# Shaping an antibody against a Thoeris anti-defense protein

A tryptophan flanked by glycines marks this site on the target, a Thoeris anti-defense 2-like domain-containing protein from Bacilli. Nearby lie an acidic, glycine-rich loop and a short helix bearing a cysteine. The binder is an antibody Fv. All structures and outcomes here are computed rather than measured, with each change judged by how favorable its modelled interface looks.

Target: MNFEQILPILKNGGKAVRTEGWGGAENFVKLYNTITLDSGETLDVTPYFLINVDGEGEGYSMWSPTPCDVLANDWREVD

Starting design: VH: QVQLVQSGAEVKKPGSSVKVSCKASGYTFTRSMTHWVRQAPGQGLEWMGWIFLKKGEIQYNEKFKGRVTITADKSTSTAYMELSSLRSEDTAVYYCARLGRRDAYWGQGTTVTVSS VL: DIQMTQSPSSLSASVGDRVTITCKASQNIDYYLAWYQQKPGKAPKSLISSASSLQSGVPSRFSGSGSGTDFTLTISSLQPEDFATYFCQQFFGKVRTFGQGTKVEIK

The predicted pose of the binder on its target:
């Protein structure tokens, strides 16, 4: 898929990954719009992307599409 | 504490093989990529490949295709690199490394000398 | 494969000098570039990740900049411990490549 095809999936809360780009440890990117505090309180926030990456000291990070990500055609939906 | 400990120096004859070990500790070995990088005397760094057990993936530098084999044993948290059909130009220090997006940890290096 | 070309191959500098090392990629790699420092007989040490992110414990005199194809490592005021060889490395895709290195020597 190109980015134009994957973007609606992301907007609907789906997970996506680049199959040829990125370093290989990336699992998915996903859109989020809430934050849950330690107290259990859930905050509504402006939408943001997180990328999930394997490795110690990795995990979830803020993600913004780069020009290469936007122009890529190796996007795939993941479960 | 993240640590990568490599096997000792080796002296090999041309046409033989070498297998270098890299024991990892202080992190979840199966969820990280382990890279192999070599450096010939006075030369730069040359990436050889990586192994990633969680995804069941191995990537090789095409320069070494058919001569390099990267394996790992998850029960001992140990990665291996085997280089076959050794030539004198394979004389180098061989490093294993955990190369993350935010950090990098390197083994101490293993000197492999190929001489007749 | 993505070729990484460093400039210069070597340079001579004095303590206190501003040092600039460049790295050029053969294609757009966004910001997926790391800088390493290596001293003789030692394994490389990570300086900068993702083009500009300074690693923990690295002095603030080190900085990285650039995106796409052209990247720069800058040492604002060279110190005695900074005489070493510096490498860039791309991690844009699954195949990794290093630049050929830049040796920084005492003038």

H: and L: mark the binder's heavy and light chains, and residues without a prefix belong to the target. Numbering runs sequentially along each chain and follows no antibody scheme. Each step applies one or more swaps to the incumbent, the best design so far.

## Around the acidic loop

Is the H:R101S variant a poorer binder than the starting design? Yes, it is predicted to be poorer. In CDR-H3, H:R101 forms a salt bridge with E26 and rests against V53. Serine has neither the charge nor the reach for that job, which may explain the drop, although the variant's placement is too uncertain to show its contacts. The arginine stays.

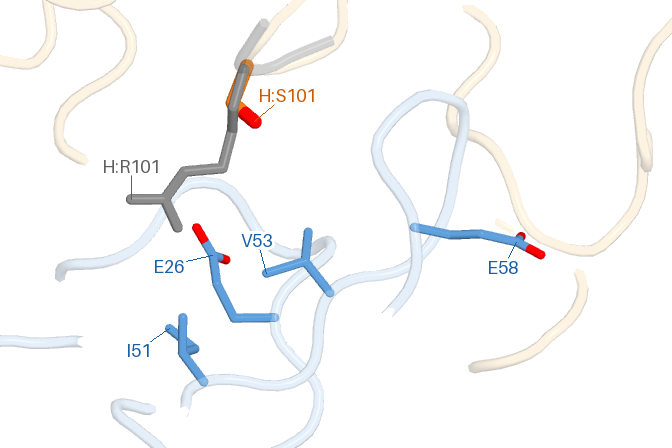
H:R101S near E26, V53 and E58, with the old side chain gray, the new one orange and target residues blue. In every panel, a dashed line is a polar contact in that particular model; some don't hold up in repeat predictions, and the text doesn't count them.

Can we order H:R31N without worrying about losing binding? Yes, predicted binding holds steady. This CDR-H1 residue trades its salt bridge with D54 for simple contact, while its backbone still hydrogen bonds to that of G55. Elsewhere, H:K55 gains a hydrogen bond to N27. The charge at H:31 seems dispensable, but a tie leaves the incumbent in place.

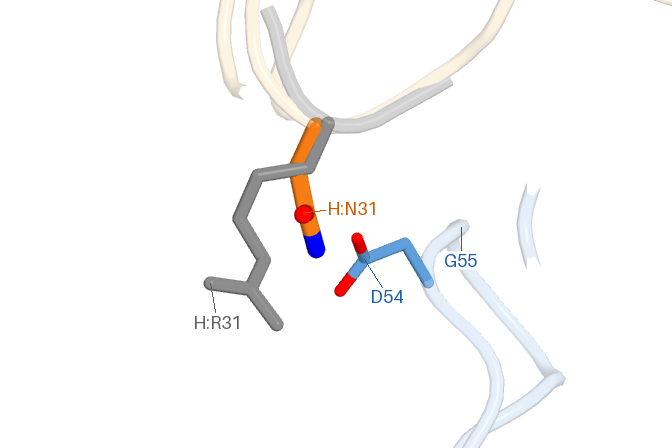
H:R31N beside D54 and G55.

Is H:S32G deleterious to binding? No, it is modelled as neutral. The serine only grazes G55 and E56, so probably little is lost when glycine makes no lasting contact. H:R31 settles against D54, and H:R102 loses its hydrogen bond to S61. The swap is not kept.

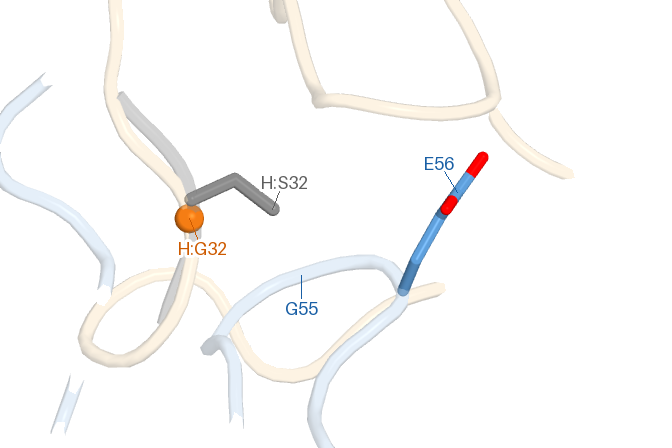
H:S32G beside G55 and E56.

## The helix and the tryptophan loop

With L:D30R, does the binder become less sticky? Yes, the prediction is for weaker binding. In CDR-L1, L:D30 lies against T66 and C68, hydrogen bonding to T66 and to the C68 backbone. It also sits near the like-charged D69, so a positive residue might seem attractive. But arginine is much longer and its side chain cannot accept hydrogen bonds, so it plausibly spoils a close polar fit. No reliable pose emerges to confirm this, and the aspartate stays.

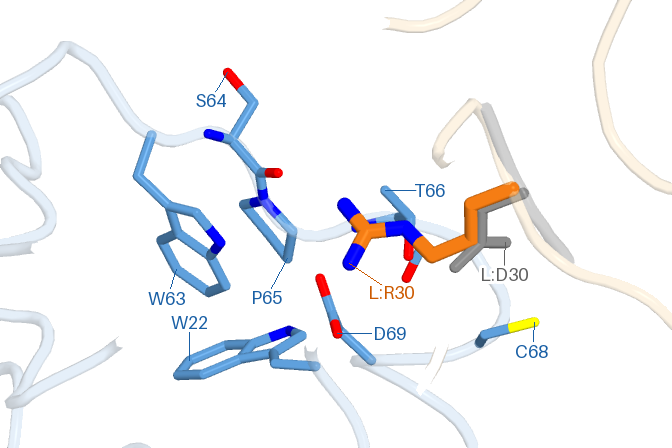
L:D30R, laid onto the earlier design's pose, near T66, C68 and D69.

Could L:R96L boost binding? No, computed binding stays level. This CDR-L3 arginine hydrogen bonds to the G23 backbone, whereas leucine makes no persistent contact. L:K94 moves against G23, perhaps making up the difference. The incumbent is unchanged.

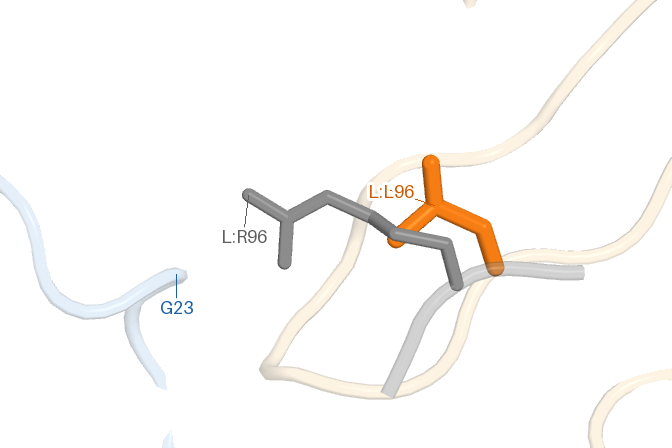
L:R96L beside G23.

Does H:M33Q make a poorer binder? No, it is predicted to make a better one. The CDR-H1 methionine lies against G24 and A25, while glutamine instead hydrogen bonds to the G23 backbone. Glycine-rich loops leave their backbone accessible, so an amide of similar length to methionine plausibly suits this spot. The variant becomes the incumbent.

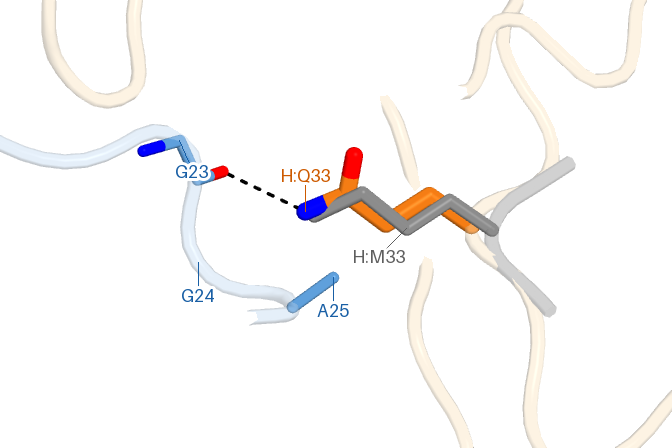
H:M33Q beside G23, G24 and A25.

## The CDR3 loops and their neighbors

Can we order H:R101K+H:R102Y without risking binding? No, predicted binding drops. Lysine keeps the charge of H:R101 but holds on to neither E26 nor V53. H:R102 lies along E58, forms a salt bridge with it and hydrogen bonds to S61, whereas tyrosine merely brushes S61. H:R31 picks up a salt bridge with E58, apparently without compensating. Neither swap can be blamed alone, and both are dropped.

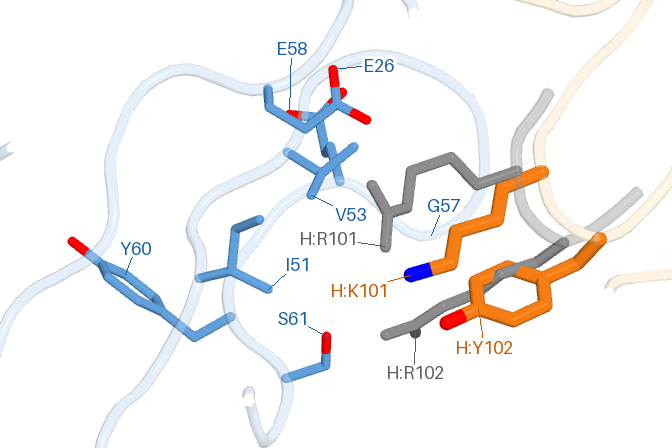
H:R101K+H:R102Y near E26, V53, E58 and S61.

Is L:K94I deleterious? Yes, and severely so in the prediction. In the incumbent, this CDR-L3 lysine hydrogen bonds to the T19 backbone. Isoleucine has no polar tip, and its branching near the main chain may also disturb the loop. These are inferences, since the variant cannot be placed with confidence. The lysine stays.

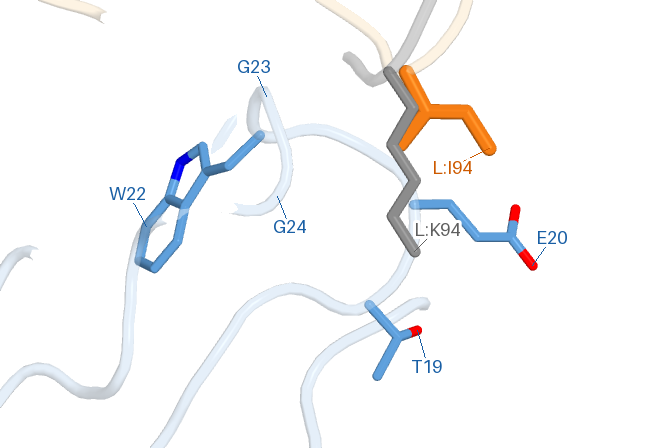
L:K94I near T19, W22 and G23.

Does L:F92I leave the binder less sticky? No, it is expected to be stickier. Both side chains nestle against C68, so this CDR-L3 contact needs no aromatic ring. With isoleucine, L:D30 recovers its hydrogen bond to the C68 backbone, while L:G93 loses a backbone hydrogen bond with G21. The smaller hydrophobic group may let the light chain sit better against the helix. This swap joins H:M33Q in the incumbent.

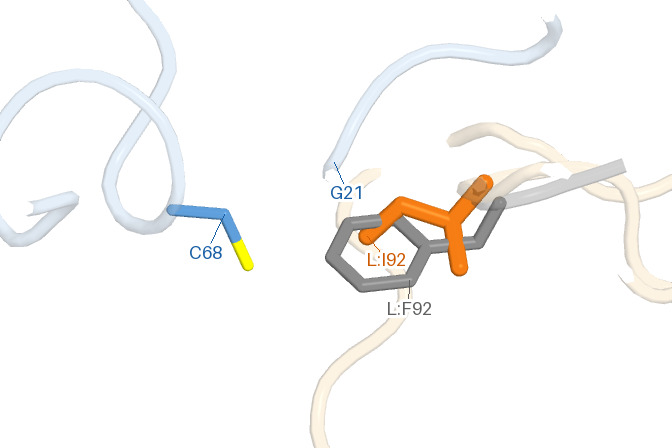
L:F92I near G21 and C68.

## Along the glycine-rich loops

Could H:Q33N strengthen binding? No, it likely weakens it, according to the model. Asparagine is one methylene shorter than glutamine, yet it makes the same hydrogen bond to the G23 backbone. The contacts do not explain the loss, though a shorter arm might reach its partner less comfortably. Glutamine remains.

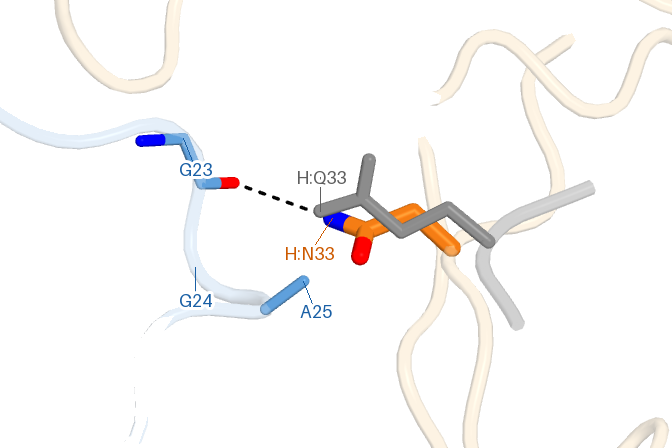
H:Q33N beside G23, G24 and A25.

Is the L:G93Y variant a poorer binder? Yes, it is computed to be poorer. The glycine skims the stretch from E20 to G23, and tyrosine presses against E20 and G21. L:I92 and L:K94 gain backbone hydrogen bonds with W22, and L:K94 meets G24, while H:K55 loses its hydrogen bond to N27. Added contact is evidently no guarantee of a better interface. The ring may shift the fit, or CDR-L3 may need glycine's flexibility. The glycine is kept.

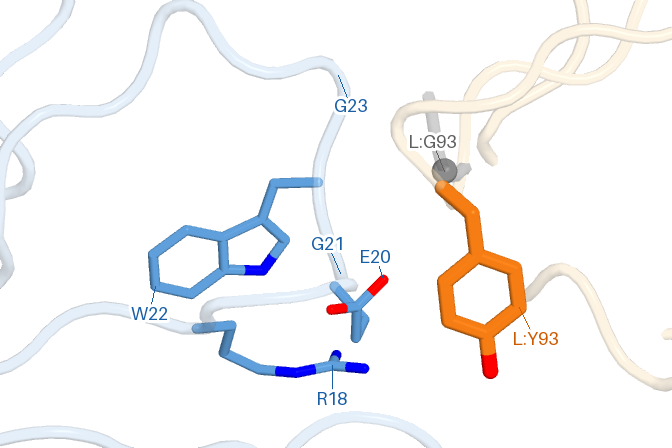
L:G93Y near E20, G21, W22 and G23.

Can we order H:R31N+H:S32N without fear of losing binding? Yes, predicted binding improves. H:N31 gives up the D54 salt bridge but keeps the backbone hydrogen bond with G55. Where serine only grazed the loop, H:N32 lies against G55 and hydrogen bonds to the E56 backbone. H:K55 also gains a hydrogen bond to the A25 backbone, and H:R101 a salt bridge with E58.

Since H:R31N alone was neutral, H:N32 is a tempting explanation, but that test used an earlier incumbent and H:S32N is never tried alone. Both swaps are carried forward.

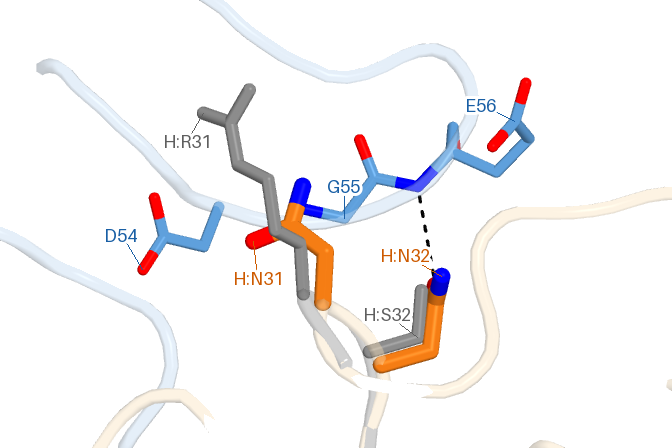
H:R31N+H:S32N beside D54, G55 and E56.

Is the reversal H:Q33M deleterious? No, it is now modelled as neutral. Methionine gives up the G23 hydrogen bond and returns to G24 and A25, while H:F52 loses touch with G24 and H:K55 loses its bond to the A25 backbone. Glutamine's earlier advantage therefore seems to depend on its surroundings, possibly the new asparagines next door. The incumbent keeps H:Q33.

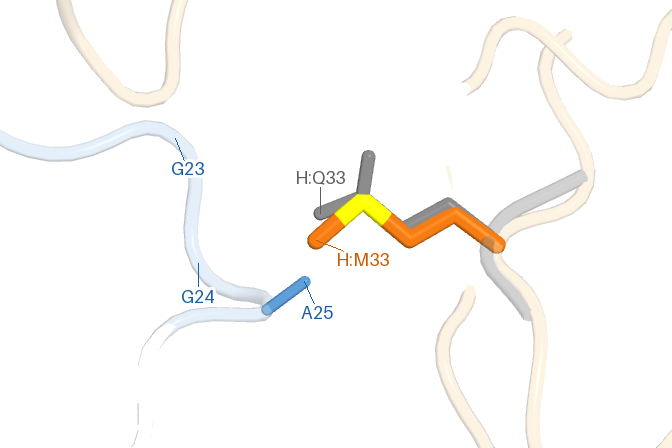
H:Q33M beside G23, G24 and A25.

## The E58 and T66 patches

With H:R102L, does the binder become less sticky? No, it is predicted to be about equally sticky. Arginine lies along E58 and pairs with its charge, while leucine rests against G57 and E58 without a salt bridge. Close contact may be enough here, especially as H:R101 also pairs with E58 in the incumbent. The swap is not adopted.

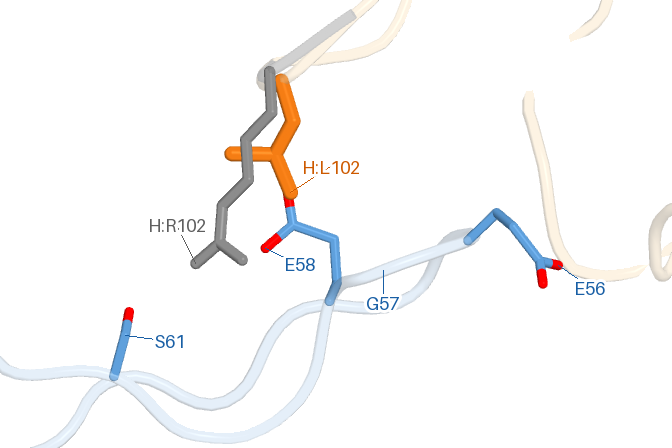
H:R102L near G57, E58 and S61.

Could L:D30L+L:Y32T boost binding? No, predicted binding falls sharply. Leucine cannot make the aspartate's hydrogen bonds to T66 and the C68 backbone, and threonine replaces a CDR-L1 ring that lightly touches W22. The modelled arrangement is too uncertain to yield new contacts. The loss echoes L:D30R, but the tyrosine could also be supporting nearby loops, so the cause stays unresolved. Neither swap is kept.

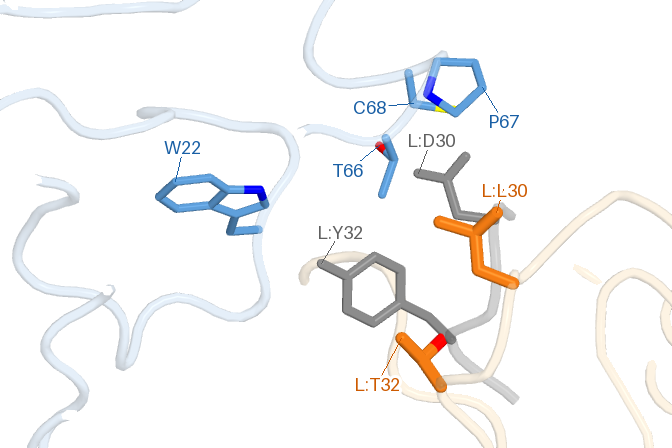
L:D30L+L:Y32T near W22, T66 and C68.

## What this target wants

The best design carries H:R31N+H:S32N+H:M33Q+L:F92I. It is predicted to bind far better than the start, though its modelled interface is only moderately confident.

Final design: VH: QVQLVQSGAEVKKPGSSVKVSCKASGYTFTNNQTHWVRQAPGQGLEWMGWIFLKKGEIQYNEKFKGRVTITADKSTSTAYMELSSLRSEDTAVYYCARLGRRDAYWGQGTTVTVSS VL: DIQMTQSPSSLSASVGDRVTITCKASQNIDYYLAWYQQKPGKAPKSLISSASSLQSGVPSRFSGSGSGTDFTLTISSLQPEDFATYFCQQFIGKVRTFGQGTKVEIK

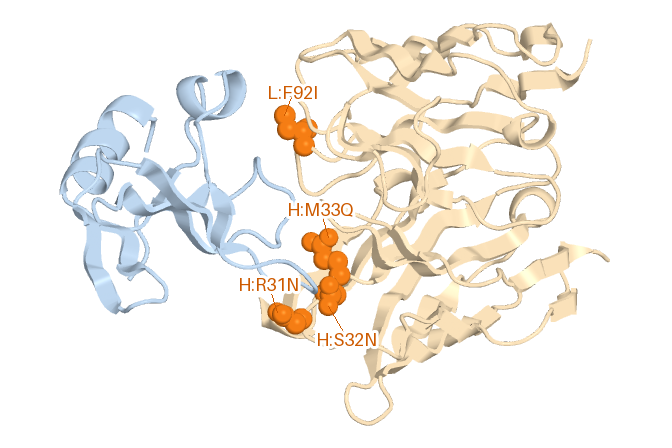
The final complex, with the target pale blue, the binder pale orange and side chains that differ from the start as orange spheres.

Along the glycine-rich loops, the predictions favor polar side chains that reach the target's backbone: lysine at L:94 for T19, and asparagine at H:32 for E56, in company with H:N31. At H:33, glutamine serves G23, though methionine does as well once those asparagines are present. In CDR-H2, which no step alters, H:K55 bonds to the stretch from G24 to N27, and H:F52 lies against G24, A25 and D54.

The acidic residues appear to need positive charge only in places. Arginine is favored at H:101, where it meets E26, E58 and V53, and H:K54 pairs with D54 in the final model. The arginines at H:31, H:102 and L:96 can each be replaced without predicted loss.

At the helix, the predictions favor aspartate at L:30 for hydrogen bonds to T66 and C68, with the compact, hydrophobic L:I92 against the cysteine.

They disfavor serine at H:101, asparagine at H:33, arginine at L:30 and tyrosine in place of L:G93, as well as the pair H:R101K+H:R102Y. Above all, they argue against L:K94I and L:D30L+L:Y32T, both of which put a hydrophobic side chain where a polar one bonds to the target's backbone.